User: The target is an HMG box domain-containing protein.

Target sequence: MRLTVDEKTEQPTKVADEVWIATALLHREQPERKDFTIQEIQERAAREAMTETLRPGVYVHIVQHCVANRSPNPGRYRMLFATAPKTRRLFREGDTYDPERAGSKTRPDRKNVPGQYRDLIDWYDRDYRERRGSDDEDPILNLRGLGAELWRGIDPDEYVRRLREGWE

Starting binder: NDGRTFEELFPELMAWLEDPEYLFLFEVFFMDNLEEFYRENGGDIDPEEYERALSRFVVRALRRFLRWIRRYDAERRRRQ

Here is the predicted structure of the unmutated complex.
Amino acid sequence: MRLTVDEKTEQPTKVADEVWIATALLHREQPERKDFTIQEIQERAAREAMTETLRPGVYVHIVQHCVANRSPNPGRYRMLFATAPKTRRLFREGDTYDPERAGSKTRPDRKNVPGQYRDLIDWYDRDYRERRGSDDEDPILNLRGLGAELWRGIDPDEYVRRLREGWE
Amino acid sequence: NDGRTFEELFPELMAWLEDPEYLFLFEVFFMDNLEEFYRENGGDIDPEEYERALSRFVVRALRRFLRWIRRYDAERRRRQ
Repeated sequence: MRLTVDEKTEQPTKVADEVWIATALLHREQPERKDFTIQEIQERAAREAMTETLRPGVYVHIVQHCVANRSPNPGRYRMLFATAPKTRRLFREGDTYDPERAGSKTRPDRKNVPGQYRDLIDWYDRDYRERRGSDDEDPILNLRGLGAELWRGIDPDEYVRRLREGWE
Repeated sequence: NDGRTFEELFPELMAWLEDPEYLFLFEVFFMDNLEEFYRENGGDIDPEEYERALSRFVVRALRRFLRWIRRYDAERRRRQ
């Protein structure tokens, strides 16, 4: 019991890896589902409790930093794929992605993943990454123009200006 | 409202975003603010410090948006 605190402190799981793990768990638990909502992924990460409290950066990674087919802002991982404005799945071989995300990670490095989750990397590499299907829809999602046709009659610049003024 | 944690803010946000108009407004708001946050906090910053700053940014942004959208929605309903 005289052993000691000279062990190096382990770093917490990277936020992008946490998001990937939560999404992979959902896929493996519900293999019949093609995608999951932002809320489902957020709640799955919360239940997994990889940190004492869920880090708010998880939300940003689910909606933006990890999403291969969104323009970077500025996170450029290719770990998730947006199937619709509110739904995501894991990125897989052959999916389209924003050219500015080229060369970026498509899944966590195995060594950075906690031991209890490393079989998810094996599952992904063996069973999911190369999956092809008739539902291989590749909609050209312009998330910056998300639902622009639904907001006709709204001046986005005026609206943003009013939001910023209301901050104060 | 200013004292709410992310866990308290997130469910309310998700409820508002069921409306496509509010989803659009939030998307524009949040992505613009995220871009600005990056300009102020990008570069050679310690990754853990960046994630903490991002966390504070997210909470602040959600508080501000939810405060605004409540007033916006109430005003719209009065004009019906």

Reply: All structures and outcomes here are computed predictions, with no lab measurement behind them.

User: With the starting binder as our template, is the interaction likely to be reinforced by the swap F6L?

Reply: No, likely undermined, and badly. The binder's Phe6, in helix 1, rests against the target's Gln42, Pro56 and Tyr59. With leucine, the binder has no reliable placement, perhaps because a smaller, nonaromatic side chain cannot cover that patch.

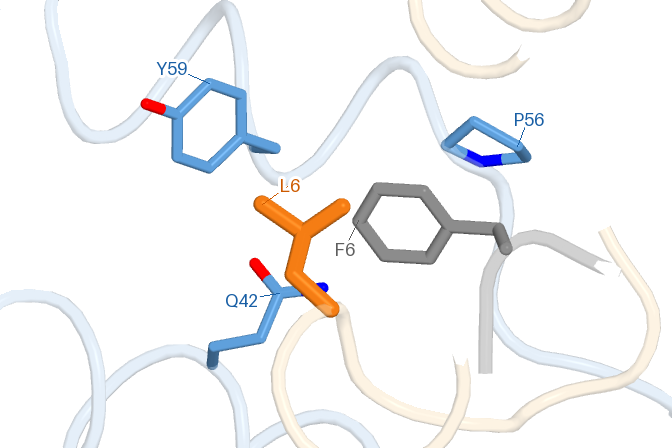
F6L overlaid on the template's pose near target Gln42, Pro56 and Tyr59, with the old side chain gray, the new one orange and target residues blue. Here and below, any dashes link polar atoms that lie close in one sampled model; the text goes by what most predictions agree on, which may be fewer bonds.

User: Does the design with E21W and R64M lose or gain affinity?

Reply: It is predicted to lose a great deal. The binder's Glu21, in helix 2, lies against target Ile154, while its Arg64, in helix 3, has no stable partner. Both swaps trade charge for hydrophobicity, but the resulting pose is uncertain and neither can be blamed alone.

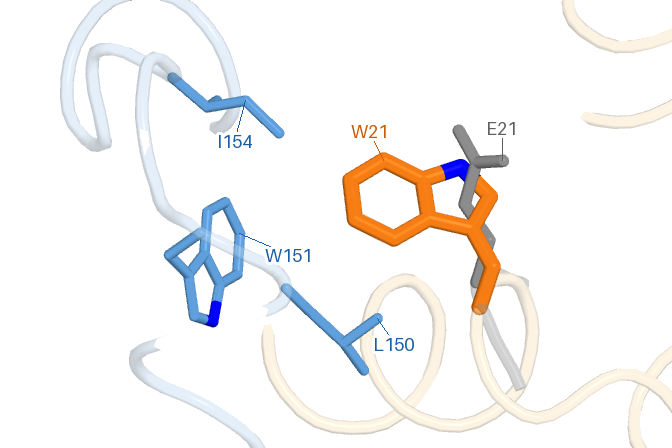
E21W beside target Leu150, Trp151 and Ile154.

User: Say we put F10P into the binder. Gain, loss, or no real change?

Reply: A large predicted loss. The binder's Phe10 sits against target Gln39, Gln42 and Tyr59, and no dependable pose remains after the swap. Proline removes the aromatic ring and probably also distorts helix 1.

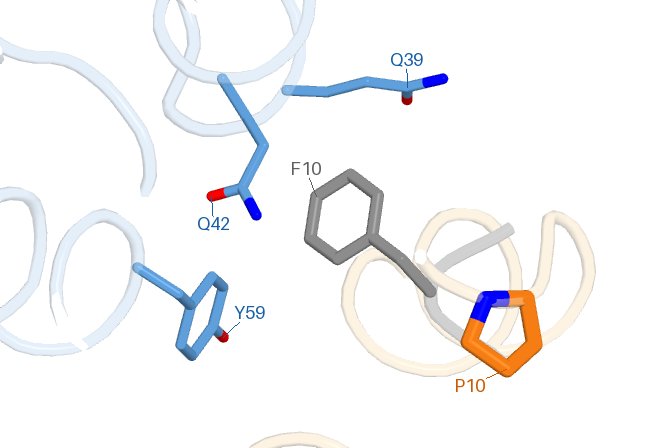
F10P beside target Gln39, Gln42 and Tyr59.

User: Where does the design with R60P and R64V land relative to the template?

Reply: Far below it in the predictions, with no clear docking position. Neither binder arginine holds a steady target contact here, so lost contacts don't explain it. Proline and valine both suit helices poorly and may unsettle helix 3.

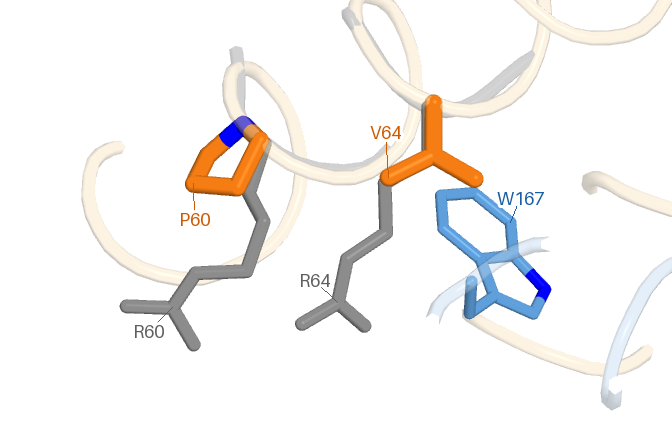
R60P and R64V overlaid on the template's pose near target Trp167.

User: Is S55L an upgrade?

Reply: No, a steep predicted downgrade. The binder's small Ser55, in helix 3, fits against target Pro56. Leucine may be too bulky for that spot, though its pose is too uncertain to confirm crowding.

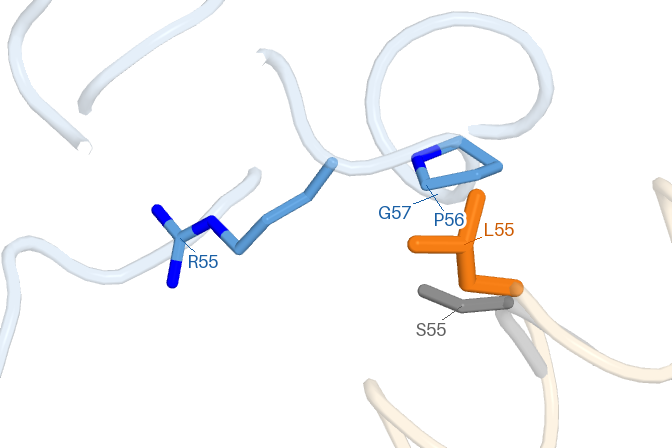
S55L overlaid on the template's pose near target Arg55, Pro56 and Gly57.

User: Is the interaction likely to be reinforced by Y72L?

Reply: No, likely much undermined. The binder's Tyr72, in helix 3, only grazes target Arg162, yet the leucine design cannot be placed reliably. So faint a contact explains little; the ring may instead support the binder's own fold.

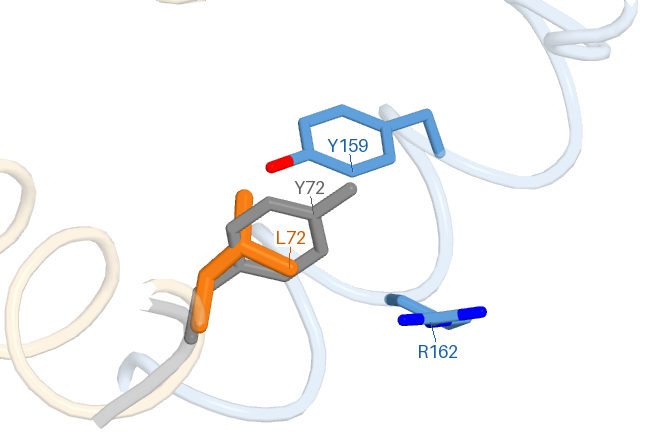
Y72L overlaid on the template's pose near target Tyr159 and Arg162.

User: Does the I45Y design lose or gain affinity?

Reply: It gains predicted affinity and becomes the template. Neither side chain at this binder loop position touches the target steadily. Elsewhere, binder Tyr38 gains a hydrogen bond and packing with target His65, and binder Glu27 meets target Leu143, while binder Leu54 leaves target Val60. The benefit therefore looks indirect.

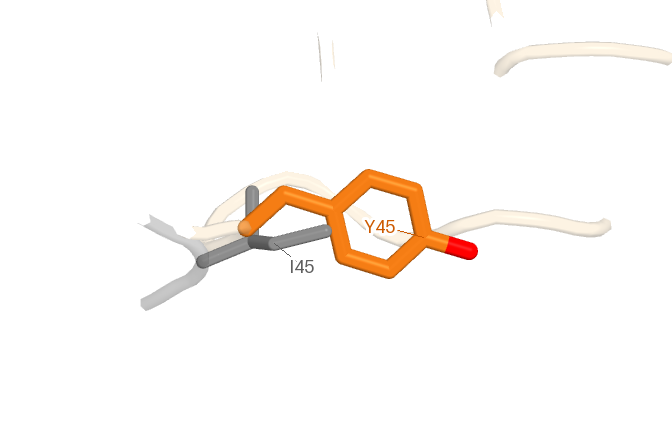
I45Y, with no target residue close enough to be drawn.

User: Say we introduce L23F and N33T. Gain, loss, or no real change?

Reply: A large predicted gain, and both helix 2 swaps join the template. Binder Leu23 only brushes target Pro85, whereas Phe23 lies against both Pro85 and Lys86, plausibly because its ring offers more surface. Binder position 33 moves from target Trp167 to Arg164. Binder Glu21 also picks up target Leu150, while binder Glu27 loses target Leu143. The credit cannot be divided between the swaps.

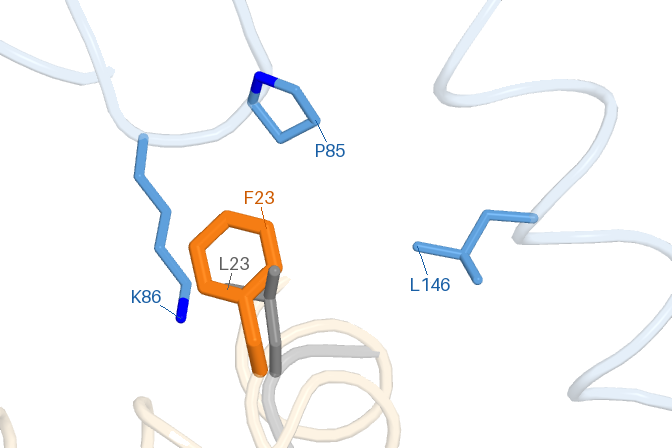
L23F beside target Pro85, Lys86 and Leu146.

User: Where does the E27P design land relative to the template?

Reply: Far below it, as modelled. The binder's Glu27 forms a salt bridge with target Arg70. Proline cannot supply that charge and probably kinks helix 2, either of which could explain why no convincing pose emerges.

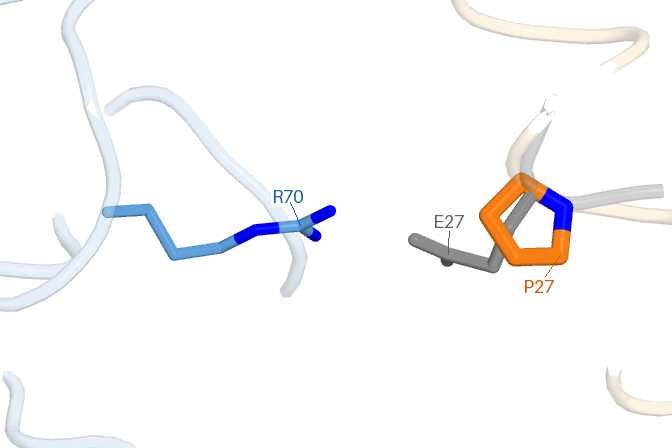
E27P overlaid on the template's pose near target Arg70.

User: Is F23Y together with D32N an upgrade?

Reply: No, a major predicted downgrade. Binder Tyr23 keeps the packing against target Pro85 and Lys86 and adds a hydrogen bond to the Pro85 backbone. Further along helix 2, neutral Asn32 still touches target Val160 but loses aspartate's salt bridge to target Arg164. Binder Glu21 also leaves target Leu150. The missing charge pair is a plausible cause, but neither swap is isolated.

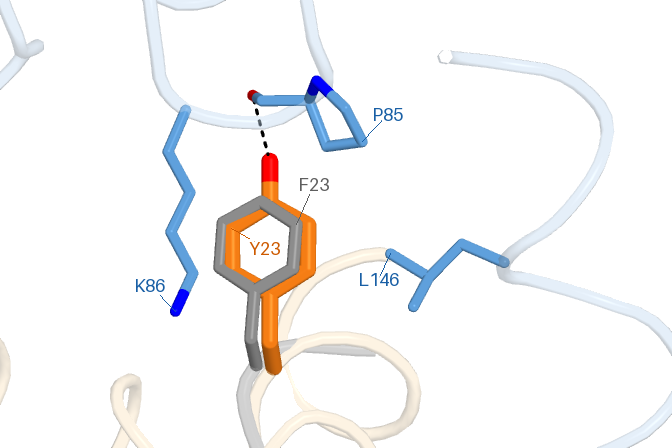
F23Y beside target Pro85, Lys86 and Leu146.

User: Say we make D46E. Gain, loss, or no real change?

Reply: A predicted gain, so it enters the template. In the binder's loop, Asp46 has no lasting target contact, but Glu46 hydrogen bonds to target Tyr77, presumably thanks to its extra methylene of reach. Binder Glu27 regains target Leu143, while binder Phe24 and Leu34 lose target Gly147 and Asn73, respectively.

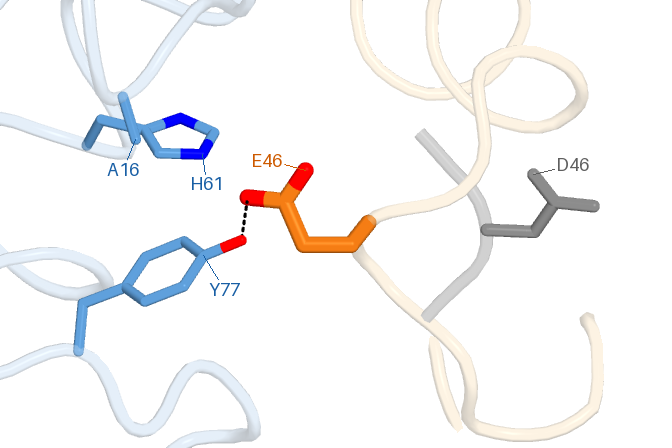
D46E beside target Ala16, His61 and Tyr77.

User: Is the interaction likely to be reinforced by E48H with E51Q?

Reply: No, likely undermined severely. In binder helix 3, Glu48 skims target Pro12, and Glu51 rests on target Val15 and Arg55. Removing negative charge near that arginine may hurt, but the new pose is unreliable and the two effects cannot be separated.

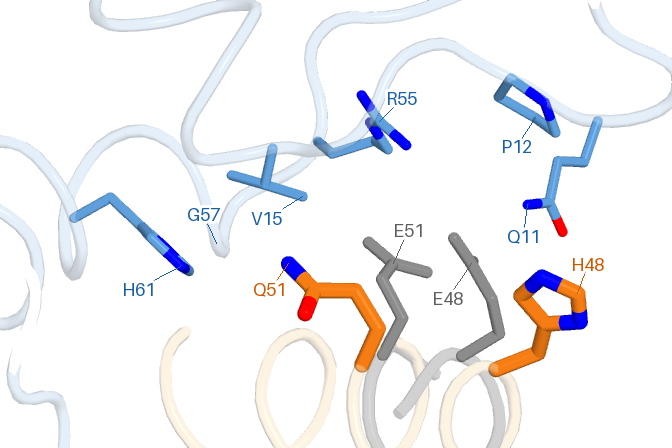
E48H and E51Q overlaid on the template's pose near target residues including Pro12, Val15 and Arg55.

User: Does the R64K design lose or gain affinity?

Reply: Neither gain nor loss is predicted, so the template keeps arginine. Binder Arg64 now hydrogen bonds to the backbone of target Leu163 and leans on target Trp167. Lysine drops the bond but keeps the packing, suggesting that a long, positive side chain suffices. Binder Phe24 regains target Gly147 as binder Glu27 loses target Leu143.

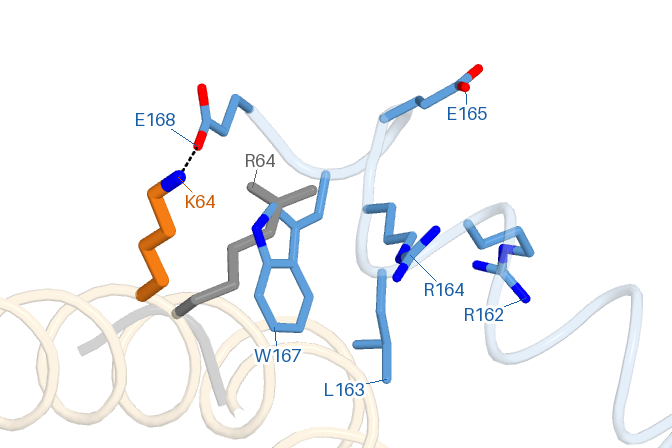
R64K beside target residues including Leu163, Arg164 and Trp167.

User: Where does the design with M31E and E46D land?

Reply: Far below the template in predicted binding. At binder position 31, in helix 2, glutamate keeps the backbone hydrogen bond to target Asn73 and gains a salt bridge to target Arg70, but gives up methionine's packing against target Val63 and Gln64. Binder Asp46 loses the bond to target Tyr77, and binder Tyr38 separates from target His65. Because E46D reverses an earlier gain, M31E cannot be assigned all the blame.

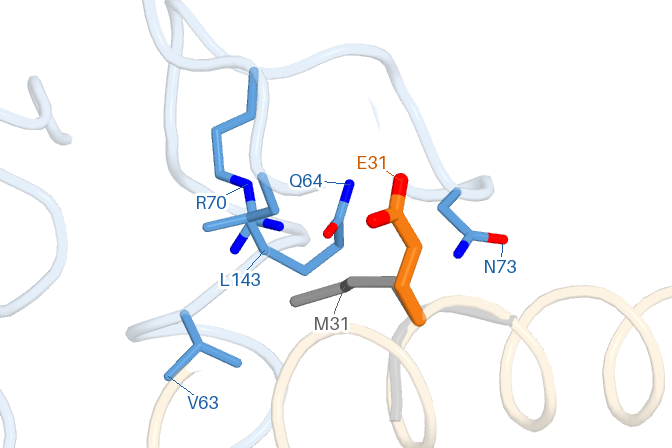
M31E beside target Val63, Gln64, Arg70, Asn73 and Leu143.

User: Is F23A an upgrade?

Reply: No, a large computed downgrade. Binder Phe23 covers target Pro85 and Lys86, while alanine makes no consistent contact, which suggests this site needs bulk. Elsewhere, binder Glu7 loses its hydrogen bond to the target's Leu54 backbone, and binder Phe29 leaves target Tyr159. Renewed contacts with target Gly147 and Asn73 do not compensate.

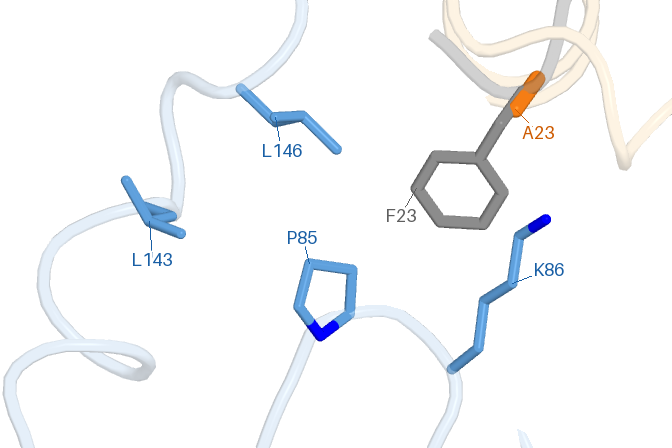
F23A beside target Pro85, Lys86, Leu143 and Leu146.

User: Is the interaction likely to be reinforced by E35L?

Reply: No, likely undermined by a wide margin. Either residue at this position in binder helix 2 only grazes target Asn73. Binder Glu27 slips off target Leu143, but that also happens harmlessly with R64K, so the contacts leave this drop unexplained.

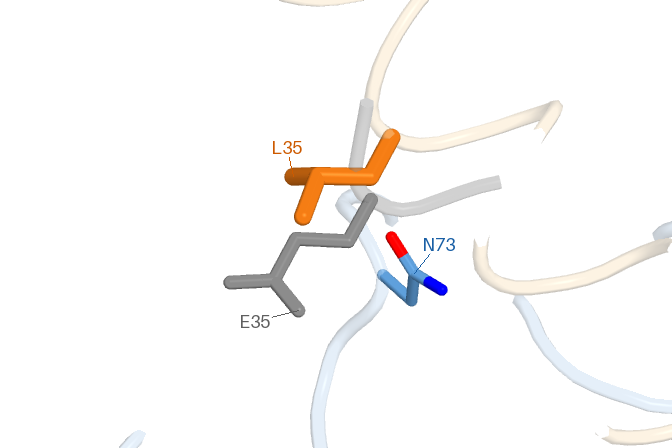
E35L beside target Asn73.

User: Which design comes out best overall?

Reply: The one carrying I45Y, L23F, N33T and D46E. Its predicted binding is far better than the starting binder's, and its interface is modelled with confidence.

Final binder: NDGRTFEELFPELMAWLEDPEYFFLFEVFFMDTLEEFYRENGGDYEPEEYERALSRFVVRALRRFLRWIRRYDAERRRRQ

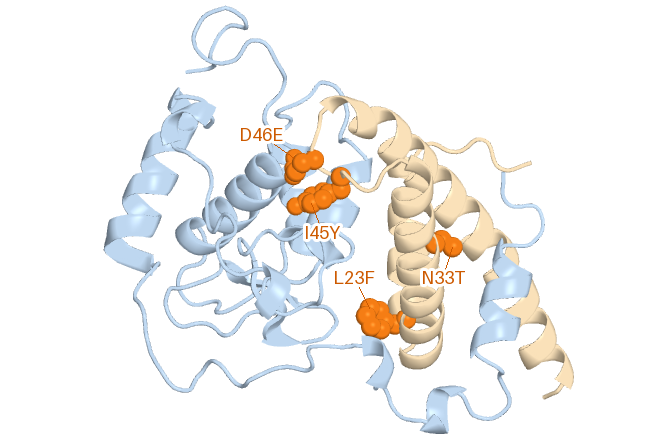
The whole final complex, with the target pale blue, the binder pale orange and side chains that differ from the start as orange spheres.

User: What does this target want from a binder?

Reply: The predictions favor aromatic rings at binder positions 6 and 10, against the target patch around Gln42 and Tyr59, and phenylalanine at 23, against target Pro85 and Lys86. Helix 2 supplies much of the remaining interface, with Met31 against target Val63 and Gln64, and the acidic Glu27 and Asp32 paired with target Arg70 and Arg164, respectively. Those three preferences are less certain, since they rest on double swaps or a proline.

In the binder's loop, the predictions favor glutamate at 46, long enough to reach target Tyr77, and tyrosine at 45, which in the final model lies against target His65, Gly75 and Tyr77. In helix 3, they favor a small residue at 55, facing target Pro56, and accept arginine or lysine at 64, beside target Trp167.

They disfavor prolines within the helices, smaller replacements for the binder's aromatics at 6, 10, 23 and 72, and neutral replacements for its acidic residues at the interface, even one as lightly engaged as Glu35.